# Fitting an antibody to a cupin surface

An arginine sits on a loop of a cupin type-2 domain-containing protein from Halothiobacillus diazotrophicus, beside strands that mix hydrophobic and acidic side chains. This patch is the site for our antibody Fv. The structures and binding effects described here may be plausible, but all are computed and none measured.

The target: MPDRQSYLNHRMEAETIDHGNGIIERCLMVPERHAITHCRLTELVIEPDRIANWPEGATDSERIWHVIDGAGLMTRDTDQFAIVPGDVIHIARGIAHQVHSRGQRPLQLLCVTCPTGDQPAAPSASSPN

The starting antibody: VH: EVKLLESGPGLVAPSESLSITCTISGFSVTGAIISWIRQPPGKGLEWLGVIIGEDQKFFNSLFKSRLSITRDNSKSQVFLEMDSLQTDDTAMYYCAKEDEETYALYWGQGTSVTVSS VL: EIVMTQSPKFMSTSIGDRVNITCKATQNVRNLLTWYQQKPGQSPQALIFLADKRDTGVPARFTGSGSGTDFTLTINNVKSEDLADYFCLQFSYVQQTFGSGTKLEIK

The predicted pose of the binder on its target:
Amino acid sequence: MPDRQSYLNHRMEAETIDHGNGIIERCLMVPERHAITHCRLTELVIEPDRIANWPEGATDSERIWHVIDGAGLMTRDTDQFAIVPGDVIHIARGIAHQVHSRGQRPLQLLCVTCPTGDQPAAPSASSPN
Amino acid sequence: EVKLLESGPGLVAPSESLSITCTISGFSVTGAIISWIRQPPGKGLEWLGVIIGEDQKFFNSLFKSRLSITRDNSKSQVFLEMDSLQTDDTAMYYCAKEDEETYALYWGQGTSVTVSS
Amino acid sequence: EIVMTQSPKFMSTSIGDRVNITCKATQNVRNLLTWYQQKPGQSPQALIFLADKRDTGVPARFTGSGSGTDFTLTINNVKSEDLADYFCLQFSYVQQTFGSGTKLEIK
């Protein structure tokens, strides 16, 4: 019987990586522990007034952030903008990015990290678009 | 209860500097987002800048070279400094706190600054 | 810089009327827009946050709508206490900008 924990997890039960400086990451669905094969799904939690910084970006991956709770001020390359719950941000590979958790609640991000090849993945054919 | 109270010099001579203090109560200044805004007489509002967290500050590009924003967490105070004042810098000056849920600004009462020789 | 253009600049209306005030942005600001009311001699006070949500204590006759670049504040059943200046603020970008303002007068 397949282990249910390979395809079902809960954020409060997820393996947690403490990056220091008030930044933690929960491994929601990751290839090392779950049935997912190409992408990583993590939750990034940044304590109030803390800054998470990727000055060189992700070398071989692209990211999507979905803001679940809290607020931030984001720098993506040279563009600076506010992020609030419901925002979705794409970060191409190698793009420097930074986020400042603003306010007095933690910034909670759902983070999808997918490897990139030499060419963009073709859109999946789905109905309806 | 959130309160912000601005205090400044009232009258400033041209070419001199302005210093305004925003005194805060009812919330922690640590981690708060505090903006400075001014309103020239009979005119609209001009956003001057913001202090976010410990070190991040952003300024209106038109005023950036003349502005400084600092804070003192132990005194619950935020400070606006502006250099090289001219008569068109005459305005009501406000500090404001951004709400965590609504992102709306809660404004102080303002302090009037007149630049005149 | 994002320019926020309000219309009308001035409006004279009667008690009981319906008033629309618009704010147009030069770039998409999502719904990150707040409407403020400034009564004579007072500091601004928030009316509508996130484009369409009333702040605590704001009467139901105030409503906000729009997203992206076009926003409207509607005042239904105008009352004498609505004599004020009204303006929007976008905070989608690090440099925030206020709208040009609308002065509402009551006949």

Numbering runs sequentially along each chain. Antibody residues carry VH or VL, and all others belong to the target. Each variant is compared with the parent sequence, the best design so far.

## 1. What do VH Q56->Y and VL R30->M do?

VH Q56 hydrogen-bonds to H100, while VL R30 forms a salt bridge with D87 and a hydrogen bond to the A82 backbone. The variant is predicted to bind far worse. No reliable pose emerges. Losing these polar contacts may be why, though neither mutation is isolated.

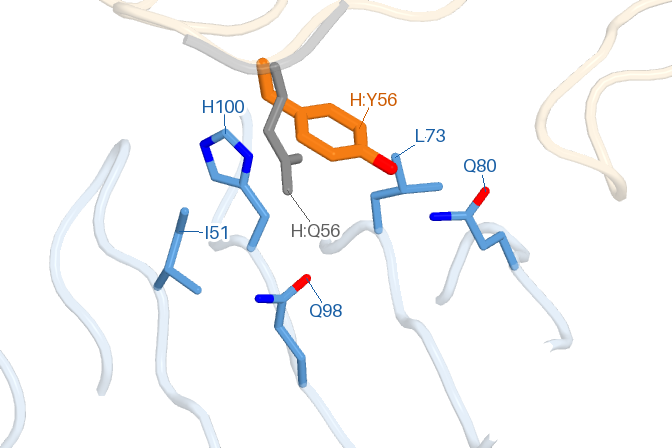
VH Q56->Y overlaid on the parent pose near Q98 and H100, with the old side chain gray, the new one orange and target residues blue. The close-ups each come from a single predicted structure, whose polar contacts are dashed; only those that persist from model to model count as bonds in the text.

## 2. How do VH I33->W and VL N31->Y fare?

VH I33 rests against R102, and VL N31 has no consistent partner. The pair comes out ahead in the prediction and is carried forward. The tryptophan spans L73, H100 and R102, while the tyrosine meets V84 and hydrogen-bonds to the P85 backbone. Either ring, or both, may help by covering more surface.

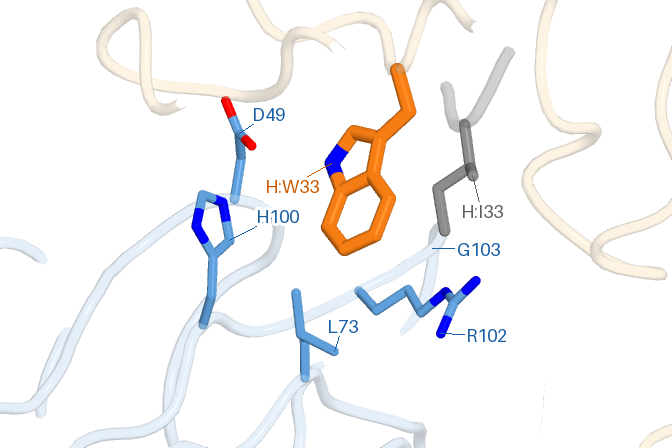
VH I33->W beside L73, H100 and R102.

## 3. What follows from VL S92->I?

VL S92 shares a backbone hydrogen bond with A82. Predicted binding is much worse, with no dependable pose. Isoleucine branches close to the backbone, which might disturb that pairing.

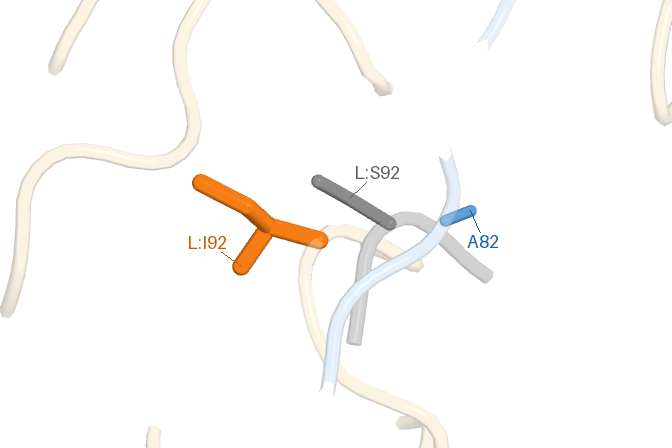
VL S92->I next to A82.

## 4. What about VH F58->Y with VL V94->W?

Both original residues touch L73 and Q80, and VL V94 also pairs with the Q80 backbone. These mutations are predicted to impair binding. The tyrosine keeps only L73, and the tryptophan touches both partners but loses the backbone bond. Perhaps the larger side chains crowd their shared patch.

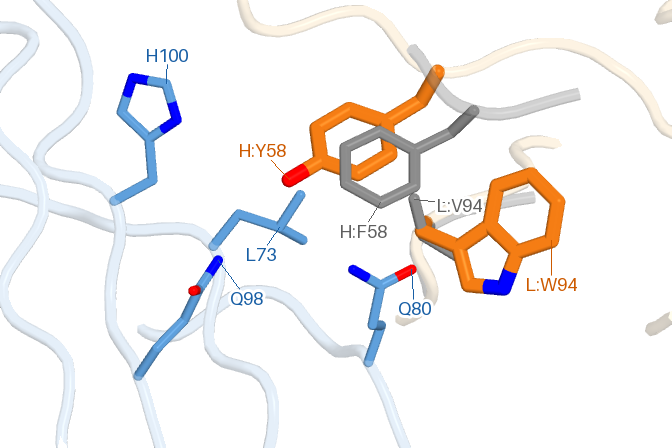
VL V94->W and VH F58->Y around L73 and Q80.

## 5. Do VH E54->L and VL Y31->I shift the balance?

VH E54 grazes I51, while VL Y31 engages V84 and P85. The prediction is about level, so the parent sequence stays. Leucine settles against I51 and H100, but isoleucine finds no lasting contact. A gain may be cancelling a loss.

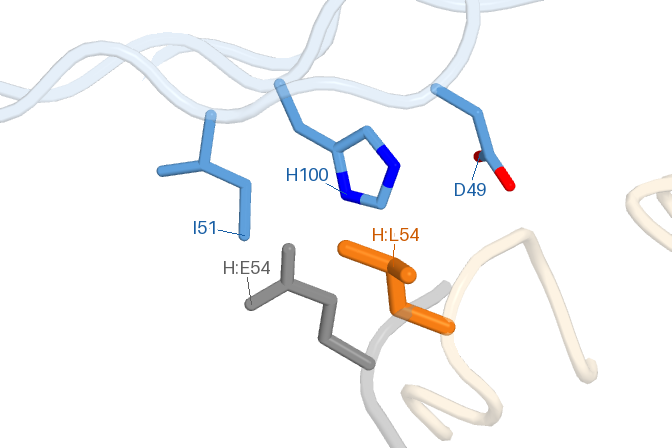
VH E54->L near D49, I51 and H100.

## 6. What happens with VH E98->R?

VH E98 forms a salt bridge with R102. Reversing its charge puts the variant far behind in the prediction, without a trustworthy pose. The likely cause is that two positive charges now face each other.

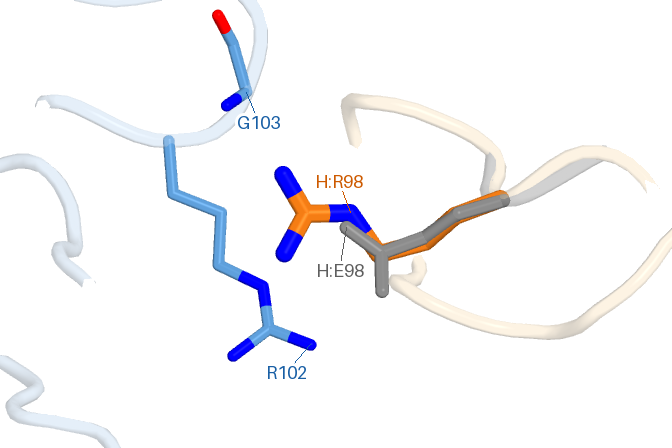
VH E98->R overlaid on the parent pose beside R102 and G103.

## 7. How does VH Q56->L compare?

In the current parent sequence, VH Q56 only brushes I51, Q98 and H100. The variant is predicted to bind worse. Leucine does lie against H100, but elsewhere VH E100 loses its backbone bond with Q104. This position may prefer a side chain that can form hydrogen bonds, though the local contacts do not settle it.

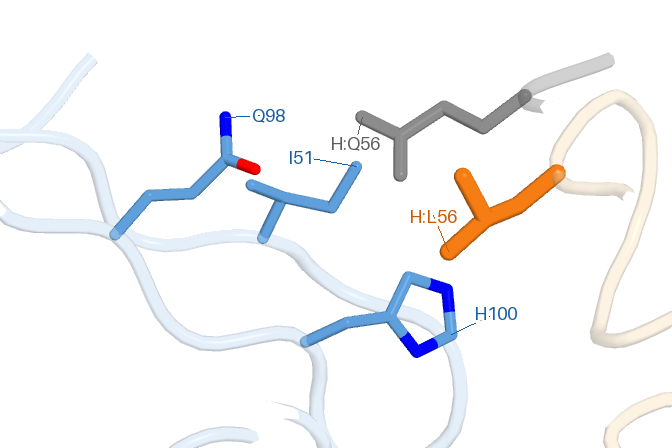
VH Q56->L among I51, Q98 and H100.

## 8. What does VH E100->K change?

VH E100 lies along G103 and Q104, bonding backbone to backbone with the latter. Lysine is predicted to improve binding and joins the parent sequence. It keeps those contacts and adds a salt bridge to D49. A positive charge probably suits this acidic neighbor better than a negative one.

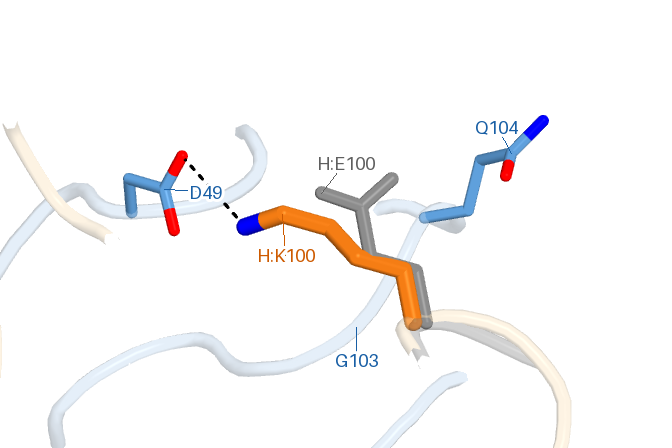
VH E100->K with D49, G103 and Q104.

## 9. Where do VH I52->L and VH F58->R lead?

VH I52 touches H100, and VH F58 covers L73 and Q80. Predicted binding is about the same, and neither mutation is kept. Leucine retains H100, while arginine trades the ring's packing for a hydrogen bond to Q80. Added packing by VH Q56 may offset the loss of the VH K100 salt bridge.

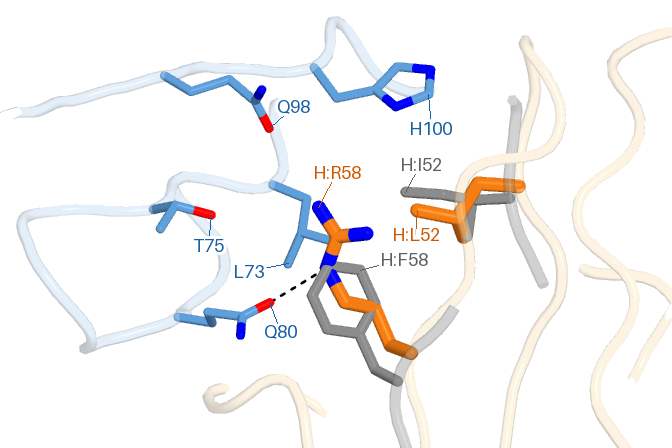
VH F58->R and VH I52->L near L73, Q80 and H100.

## 10. What is the effect of VL R30->I?

VL R30 holds both D87 and the A82 backbone. This single mutation is predicted to impair binding severely. Isoleucine scarcely reaches D87 and offers neither a charge nor a side-chain hydrogen bond, which likely explains the drop.

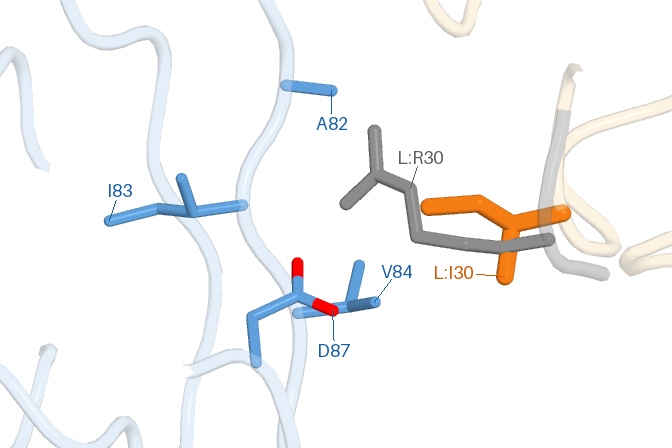
VL R30->I beside A82, V84 and D87.

## 11. How do VH G31->N and VL Y93->R play out?

VH G31 hardly contacts D49, and VL Y93 leans on F81. The variant is predicted to bind better and becomes the parent sequence. Asparagine now rests against D49, and arginine exchanges the F81 contact for a salt bridge with D79. Either could account for the gain.

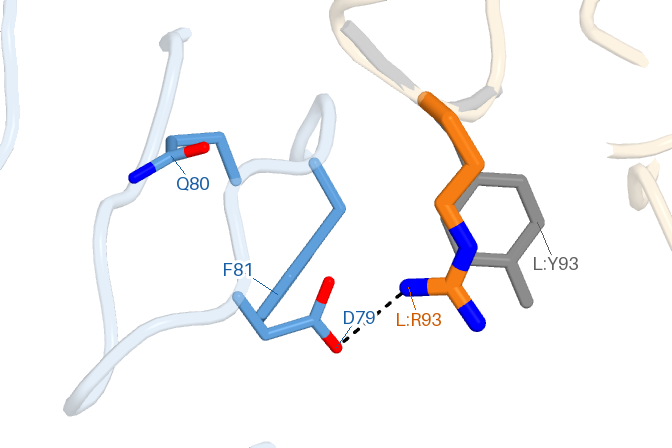
VL Y93->R alongside D79, Q80 and F81.

## 12. What comes of VL R30->Y?

VL R30 still links D87 to the A82 backbone. With tyrosine, the design falls far behind in the prediction and has no convincing pose. A hydroxyl can donate a hydrogen bond, but presumably cannot stand in for the positive charge.

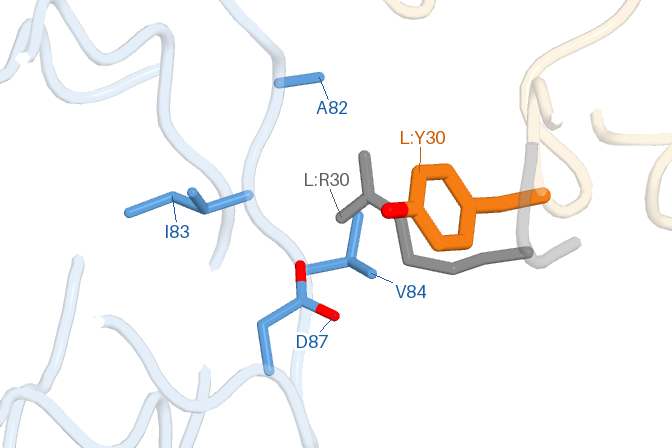
VL R30->Y near A82, V84 and D87.

## 13. What if VH K100->R accompanies VL S92->Y?

VH K100 contacts D49, G103 and Q104, while VL S92 pairs with the A82 backbone. The combination is predicted to bind worse. Those contacts all survive, and arginine adds a bond to the G103 backbone while tyrosine reaches F81. The cost may lie elsewhere, since hydrogen bonds from VH Q56 to Q98 and from VL V94 to Q80 disappear.

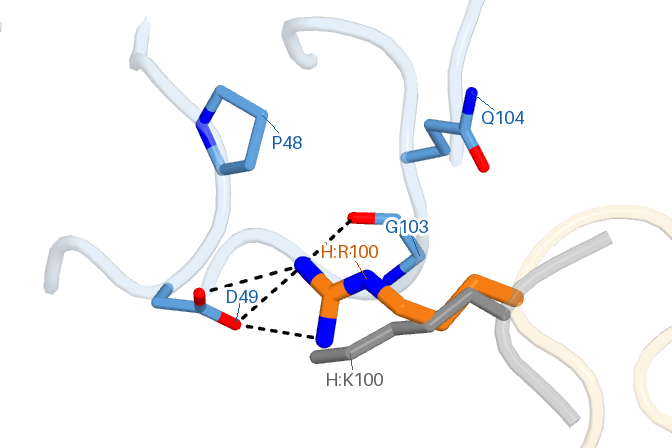
VH K100->R with D49, G103 and Q104.

## 14. How does VL R30->L combine with VL S92->F?

Both original residues hydrogen-bond to the A82 backbone, and VL R30 also pairs with D87. Modelled binding is far worse, and the pose is uncertain. Losing the arginine fits the earlier pattern, although phenylalanine may contribute.

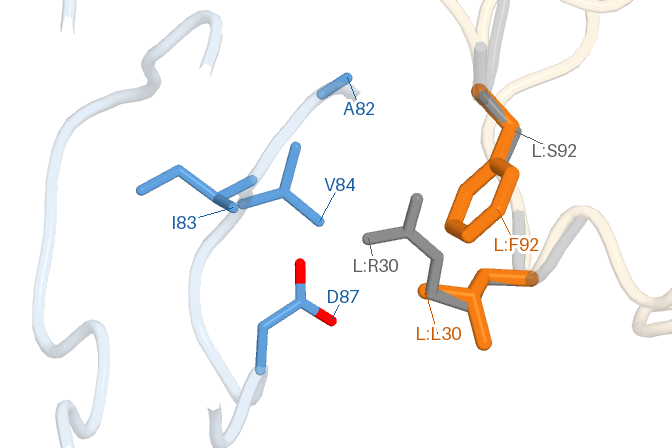
VL R30->L and VL S92->F overlaid on the parent pose near A82 and D87.

## 15. Does VL R93->N make a difference?

VL R93 forms a salt bridge with D79. The variant roughly ties in the prediction, so arginine stays. Asparagine merely skims Q80 and F81, suggesting that the bridge adds little.

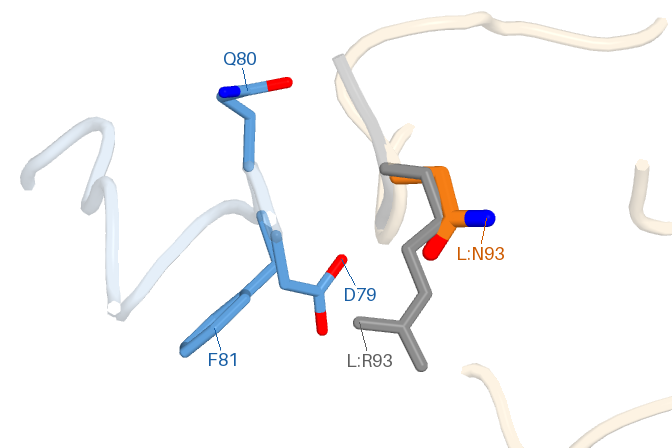
VL R93->N beside D79, Q80 and F81.

## 16. What do VH K100->L and VH E101->H bring?

VH K100 bridges to D49 and bonds with the Q104 backbone, while VH E101 also hydrogen-bonds to Q104. The pair comes out behind in the prediction. Histidine preserves the Q104 contacts, but leucine keeps only G103. The lysine's lost interactions are a plausible cause, though the two mutations are not separated.

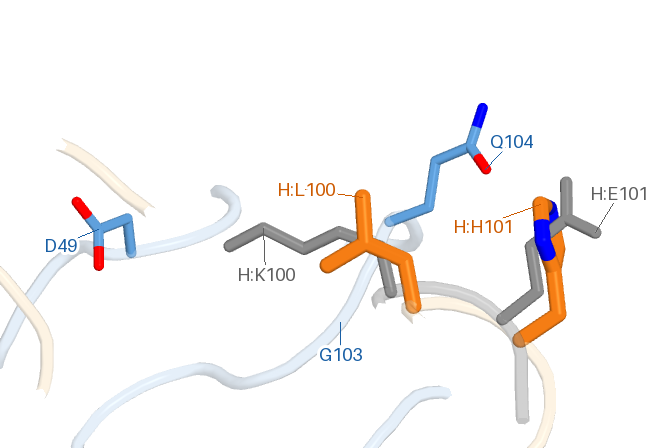
VH K100->L and VH E101->H near D49, G103 and Q104.

## What does this target want?

The best design is variant 11, predicted to bind far better than the start and with a confidently modelled interface. It carries VH G31->N, VH I33->W, VH E100->K, VL N31->Y and VL Y93->R.

Its sequence: VH: EVKLLESGPGLVAPSESLSITCTISGFSVTNAWISWIRQPPGKGLEWLGVIIGEDQKFFNSLFKSRLSITRDNSKSQVFLEMDSLQTDDTAMYYCAKEDKETYALYWGQGTSVTVSS VL: EIVMTQSPKFMSTSIGDRVNITCKATQNVRYLLTWYQQKPGQSPQALIFLADKRDTGVPARFTGSGSGTDFTLTINNVKSEDLADYFCLQFSRVQQTFGSGTKLEIK

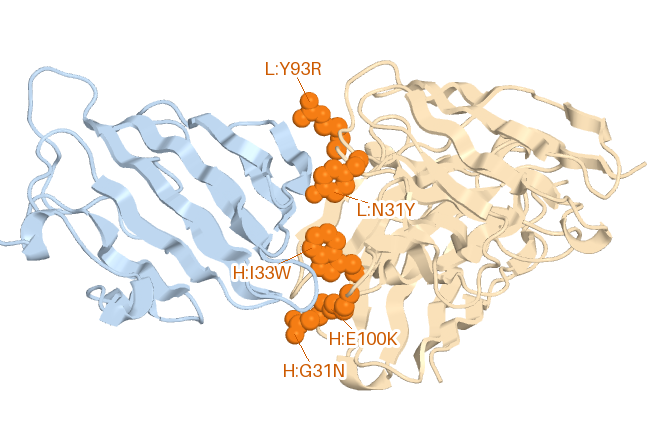
The final complex, with the target pale blue, the antibody pale orange and side chains that differ from the start as orange spheres.

The predictions favor matched charges at three positions: arginine at VL 30 for D87 and the A82 backbone, glutamate at VH 98 for R102, and lysine at VH 100 near D49. The charge at VL 93 appears optional.

They also favor aromatic rings at VH 33 and VL 31, introduced together, over the L73, H100 and R102 patch and over V84, respectively. Glutamine at VH 56 supplies hydrogen bonds to Q98 and H100, while compact VL S92 and VL V94 pair with the target's strand backbone.

The predictions argue against uncharged replacements for VL R30, a positive charge at VH 98, isoleucine at VL 92, leucine at VH 56, and enlarging VH F58 and VL V94 together. Extra packing seems most useful where it leaves the key charge pairs and the backbone bonds to Q80, A82 and Q104 intact.